# Designing a minibinder for the Lcl C-terminal domain-containing protein

The target is the Lcl C-terminal domain-containing protein from Labilithrix luteola.

Target sequence, possibly a single domain of the protein: MMRRTISARLVLLGLVVTLPTLADADADQYVAFNRQDVHITDFHTHLVWDRRVGPVVTFAEATALCAPNARVPTVKELLTLVDETPHPEYDETTGGLVTKMIDRDAFPATPVDAEYWTSSPSSPNYLFTVDFSTGSTATARYNGASLDKRRLRCVRFQK

Starting binder sequence: MELILFPPGRRPYRLLENGEVSVIEEDEDDDFDPDADAPWGFDDDSPPRRLLSRLSSSDVRRAAEADGDPERLREIALEILSLL

All structures and outcomes here come from comparing computer predictions of the interface, and none is measured.

## D30Y, A38D and L78R

Problem: What do D30Y, A38D and L78R do to the starting binder?

Solution: The variant ranks higher and becomes the parent sequence, on which further changes are made. Binder D30 only grazes target R35, whereas Y30 hydrogen-bonds to target R51. Binder position 38 trades a backbone hydrogen bond to target R52 for packing on V38 and a hydrogen bond to H39. The new bonds may outweigh the losses, which include binder D31's packing on target R35 and binder A36's bond to target R52. Position 78 makes no lasting contact.

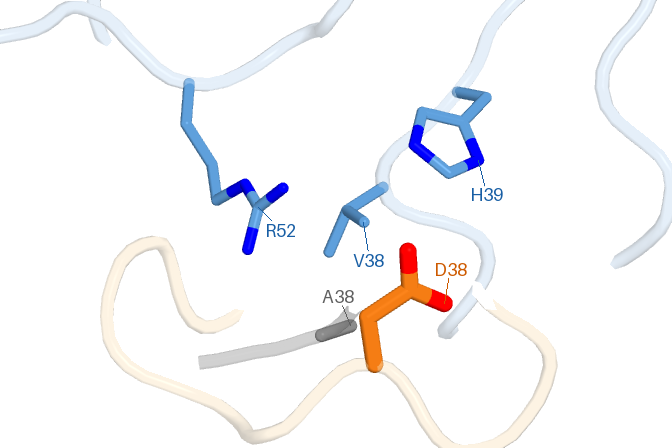
A38D beside target V38, H39 and R52, with the old side chain gray, the new one orange and target residues blue. The close-ups each come from a single predicted structure, whose polar contacts are dashed; the discussion ignores those that don't recur across predictions.

## L3N, F32Q and G41H

Problem: How does the binder respond to L3N, F32Q and G41H?

Solution: It falls far behind in the prediction, so the parent sequence stays. In the parent, binder L3 rests on target V31 and F33, binder F32 on target V38, R51 and P108, and binder G41 brushes target H39. The variant cannot be placed reliably, but replacing two hydrophobic side chains with polar amides plausibly undermines both patches.

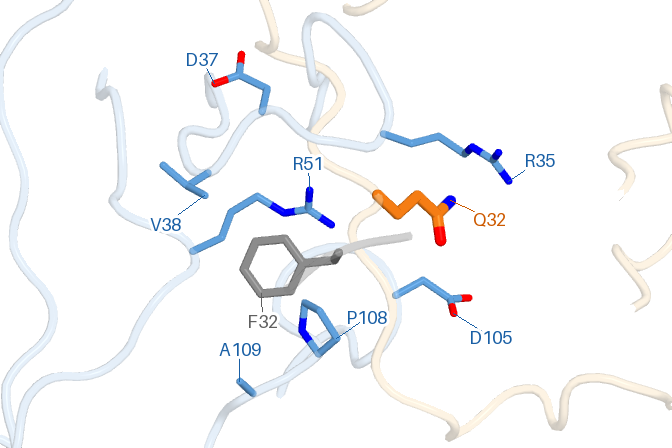
F32Q overlaid on the parent's pose, near target V38, R51 and P108.

## F32Y, V60I and A64E

Problem: Are F32Y, V60I and A64E expected to help or hurt?

Solution: They are expected to hurt and are dropped. Besides the F32 patch, they involve binder V60, which lies against target D28, V31 and F43, and binder A64, against target A27 and D28. A glutamate beside that aspartate could be repelled, though the variant's pose is too uncertain to confirm this.

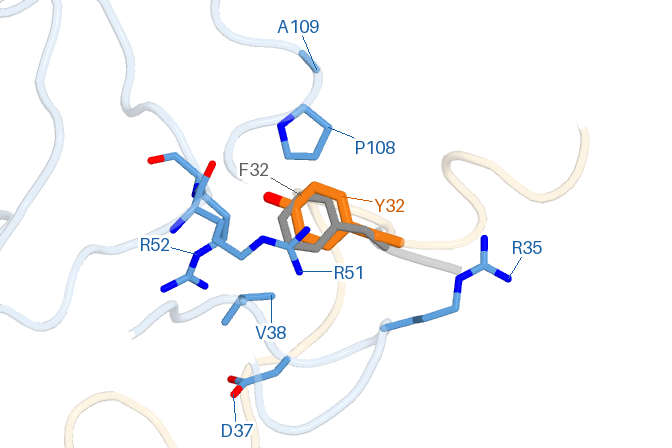
F32Y among target V38, R51, R52 and P108.

## I24A and P48D

Problem: Where does a variant with I24A and P48D rank?

Solution: It ranks lower, and neither change is kept. In the parent sequence, binder I24 leans on target R35, and P48, in the binder's first helix, on target F33. No dependable pose emerges. Alanine may be too short to reach the arginine, and aspartate may be a poor partner for an aromatic face.

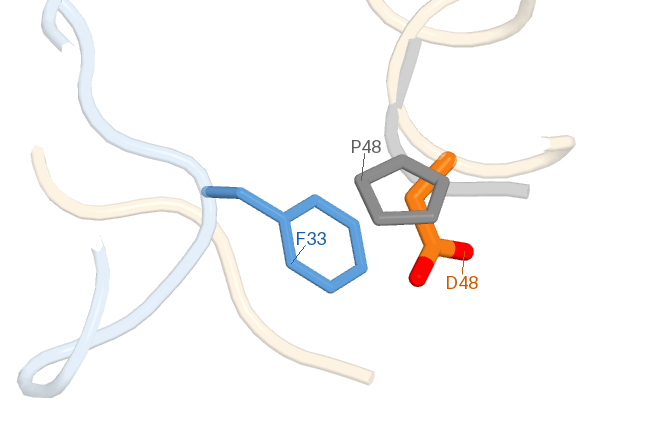
P48D next to target F33.

## P8F, D31V and R49E

Problem: What follows from combining P8F, D31V and R49E?

Solution: The combination ranks far lower and is discarded. In the parent, binder P8 touches target D26, while binder D31 and R49 form salt bridges with target R35 and D37, respectively. Valine cannot make the first bridge, and glutamate reverses the charge needed for the second, although it might suit nearby target R156. Without a trustworthy pose, the blame cannot be divided.

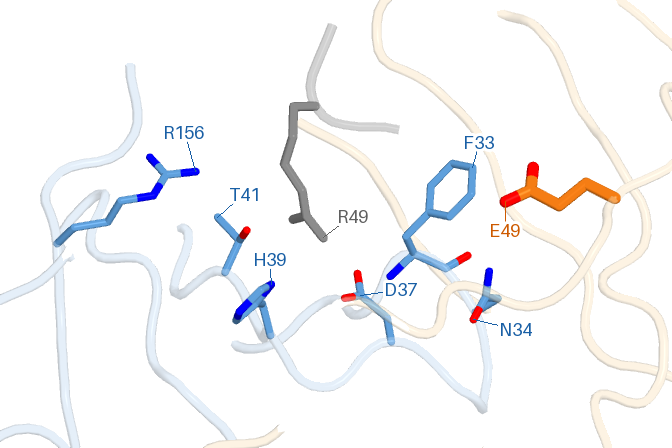
R49E overlaid on the parent's pose, near target D37, T41 and R156.

## L5I, D33E and L52F

Problem: How do L5I, D33E and L52F fare together?

Solution: They come out behind in the prediction, leaving the parent sequence in place. Binder L5 and D33 only skim the target, but binder L52 sits against target F43 and hydrogen-bonds through its backbone to Q158. A rigid ring may fit there less well than leucine, though the variant's placement is unresolved.

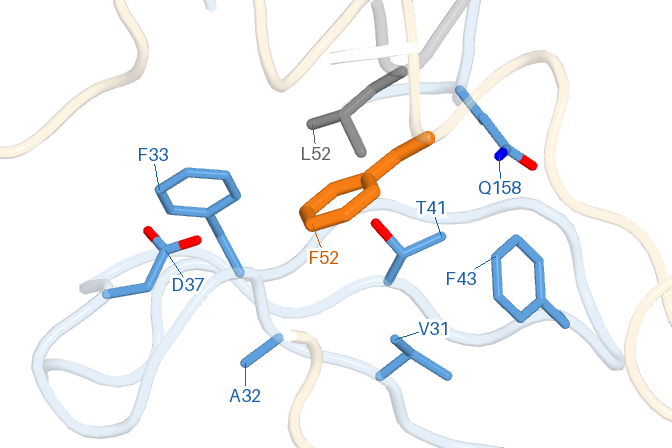
L52F with target F33, F43 and Q158.

## S53N, S57G, V60I and D67L

Problem: What is the effect of S53N, S57G, V60I and D67L?

Solution: This set is expected to help, and all four changes are carried forward. Binder N53 settles against target K159, which the shorter serine hardly reaches, and binder P7 gains contact with target A27. Binder G57 gives up serine's hydrogen bond to the backbone of target F43, binder I60 keeps valine's partners, and position 67 stays out of the interface. The added packing may explain the gain, but no change is tested alone.

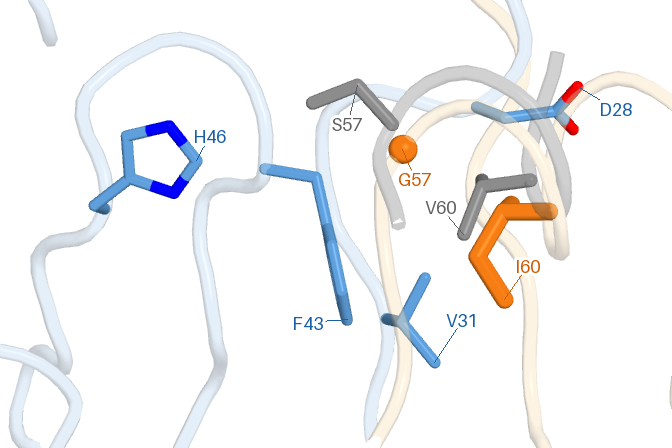
V60I and S57G near target D28, V31 and F43.

## L84P

Problem: Does L84P, at the binder's C-terminus, matter?

Solution: The variant comes out ahead in the prediction and becomes the parent sequence. Neither leucine nor proline holds a contact with the target here, and elsewhere binder F42 loses its packing on target W49 and D50. The contacts do not explain this gain.

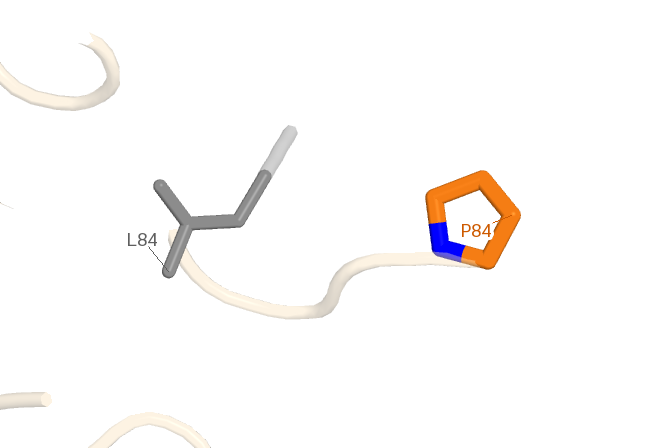
L84P, with the parent overlaid on the variant's pose and no target residue near enough to draw.

## L5M, F32L, P48Y and R49M

Problem: How does a variant with L5M, F32L, P48Y and R49M compare?

Solution: It ranks lower and is set aside. Binder M5 adds contact with target D28, and binder Y48 still meets target F33. However, binder L32 loses the phenylalanine's contact with target V38, and binder M49 cannot keep the salt bridge to target D37. Binder E2 and D31 also stop packing against target N34 and R35. Any of these losses could contribute.

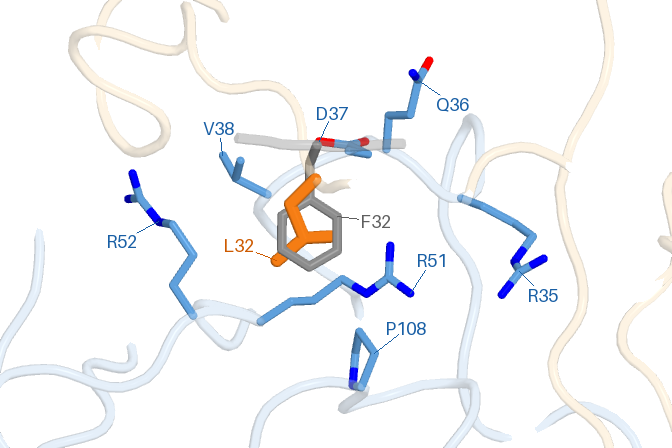
F32L among target Q36, V38, R51, R52 and P108.

## M1L, F6M and P8H

Problem: What happens with M1L, F6M and P8H?

Solution: These changes are expected to hurt greatly, and the parent sequence stands. Binder F6 makes a backbone-to-backbone hydrogen bond with target Y30 and nestles among target Y30, V31, A32, I40, D105 and A106. Methionine retains only I40, D105 and A106, suggesting that the ring helps seat this stretch of backbone. Binder position 1 also loses target F33, position 8 loses target D26, and binder R10 loses its salt bridge to target D24.

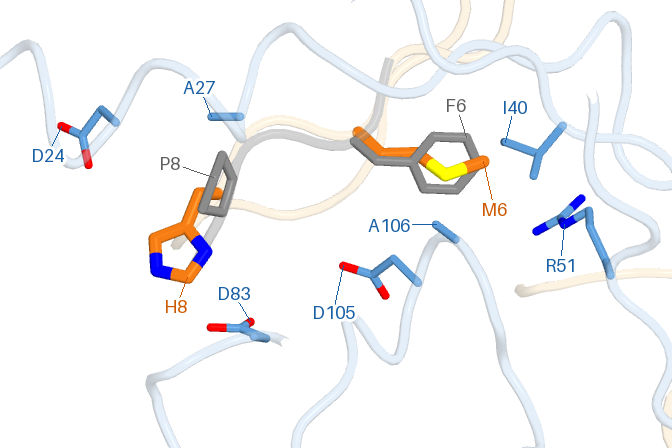
F6M and P8H with target A27, I40, D105 and A106.

## L5V, L55I and L81F

Problem: Which way do L5V, L55I and L81F move the ranking?

Solution: The variant ranks higher, and its changes join the parent sequence. Binder I55 packs against target F43, which leucine only brushes, while the smaller binder V5 eases off target V31. Position 81 has no stable contact. Elsewhere, binder P34 gains a backbone hydrogen bond with target V53 and binder A36 meets target R52, while binder M1 and I24 lose their packing. The benefit may come from I55 or from the new loop contacts.

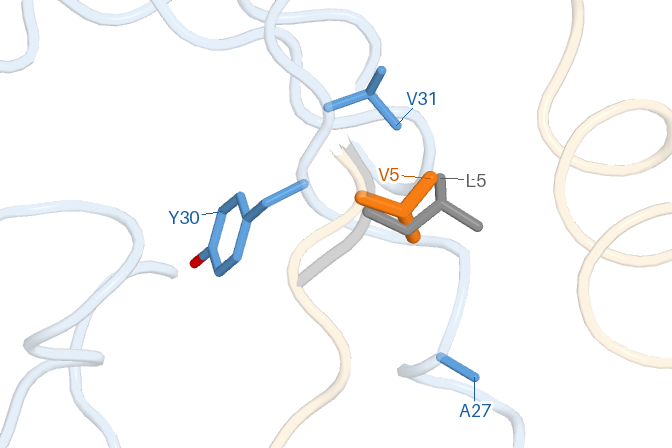
L5V beside target A27, Y30 and V31.

## E2D, F6Y and I55L

Problem: What does the prediction make of E2D, F6Y and I55L?

Solution: It puts them behind the parent sequence, so none is adopted. Binder D2 gains a backbone hydrogen bond with target N34, and binder L55 keeps contact with target F43. Binder Y6 hydrogen-bonds to target R51 but no longer packs against V31 or A32. Binder D31 swaps hydrogen bonds with target R35 and Q36 for a salt bridge to R35. The added hydroxyl may shift the ring unfavorably, but such mixed contacts leave the cause open.

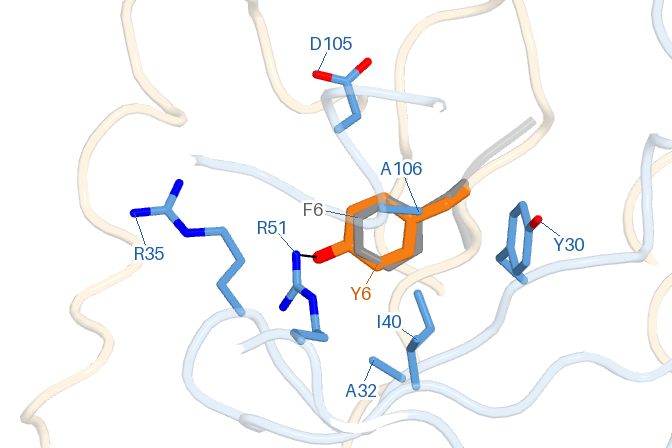
F6Y among target Y30, A32, I40, R51 and D105.

## R49A and I60V

Problem: How does the binder fare with R49A and I60V?

Solution: It comes out ahead in the prediction, and both changes are kept. Binder A49 gives up a salt bridge to target D37 and a hydrogen bond to T41, but also removes a positive charge near target R156. That relief may help, although the lower-ranked variants containing R49E and R49M remove the charge too. The restored binder V60 adds target F43 to its contacts with D28 and V31. Since V60I also appears in a favored variant, valine has no clear claim to the credit.

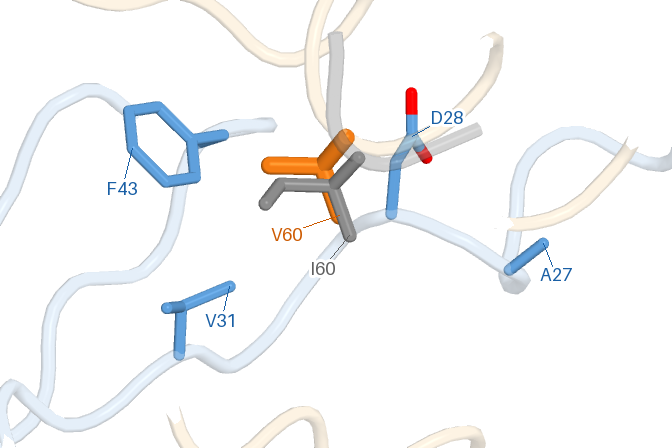
I60V near target D28, V31 and F43.

## R11M, Y30L and A36L

Problem: What comes of R11M, Y30L and A36L?

Solution: Together they are expected to hurt, and the parent sequence is retained. Binder M11 loses arginine's salt bridge to target D105, binder position 30 shifts from target R35 to P108, and binder L36 finds no steady partner. The missing bridge is a plausible cost, even though binder R10 gains one with target D24.

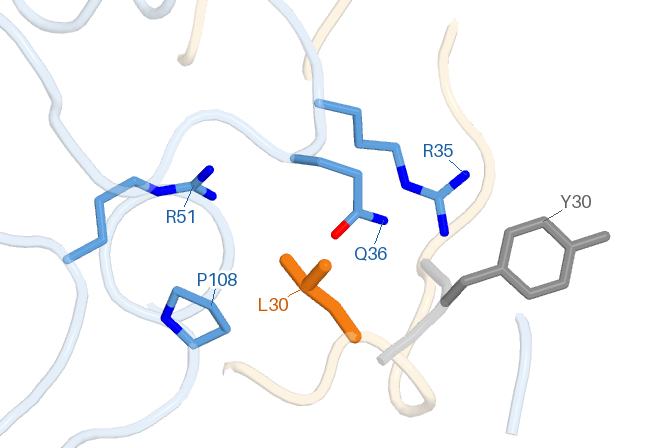
Y30L near target R35, R51 and P108, with the parent overlaid on the variant's pose.

## F32Y

Problem: What does F32Y do on its own?

Solution: The variant ranks lower, so phenylalanine stays. Both rings lie against target V38, R51 and P108, while elsewhere binder R61 loses a hydrogen bond to the backbone of target D24. The local contacts do not explain the drop, though the hydroxyl may be costly to bury without a partner.

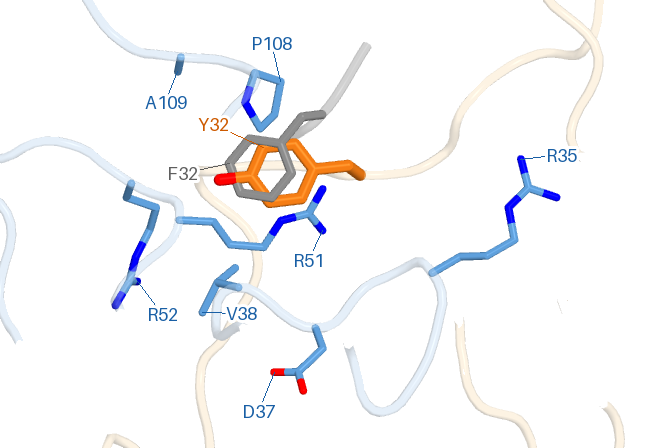
F32Y beside target D37, V38, R51 and P108.

## P8I and D45G

Problem: Where do P8I and D45G leave the design?

Solution: They leave it far behind in the prediction and are not retained. In the parent, binder P8 rests on target D26, and binder D45 scarcely reaches target K159. The variant has no reliable pose. Removing a proline and adding a glycine could both loosen loops that need to hold their shape.

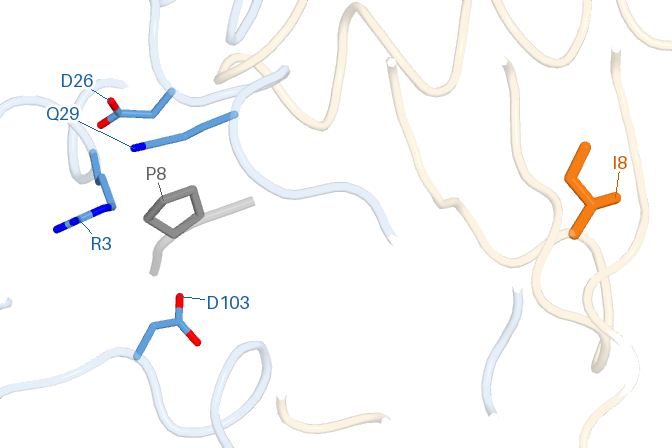
P8I overlaid on the parent's pose, near target D26, Q29 and D103.

## What this target wants from a binder

The best design overall is the parent sequence left by R49A and I60V. It ranks far higher than the start, and its interface is predicted with confidence.

Final binder sequence: MELIVFPPGRRPYRLLENGEVSVIEEDEDYDFDPDADDPWGFDDDSPPARLLNRISGSDVRRAAEALGDPERLREIAREIFSLP

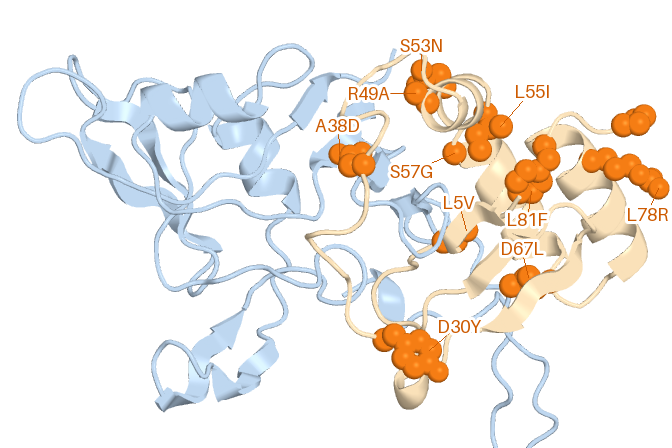
The whole final complex, with the target pale blue, the binder pale orange and side chains that differ from the start as orange spheres.

The predictions favor a binder whose I4 and F6 pair through their backbones with target A32 and Y30. They favor phenylalanine at binder position 6, against target A32, I40 and A106, and at position 32, against target V38, R51 and P108. Every variant replacing either ring ranks lower, although only F32Y is tested alone. Binder P8 also looks worth keeping, since all variants replacing it fall far behind, always in company with other changes.

Target V31, F33 and F43 are best covered, in these models, by nonpolar side chains: binder M1, L3, P48, L51, L52, I55 and V60. Binder F42, never varied, lies in a broad site that includes target W49, C154 and R156. Around these patches, binder R11, D38 and R61 supply opposite charges to target D105, R52 and D28, respectively, while binder Y30 and N53 rest on target R35 and K159. Alanine suffices at binder position 49.

The predictions argue against a hydroxyl on binder F32. More tentatively, because the changes come in groups, they disfavor polar replacements at binder L3 and P48, an acid facing target D28, and removing the positive charge that faces target D105.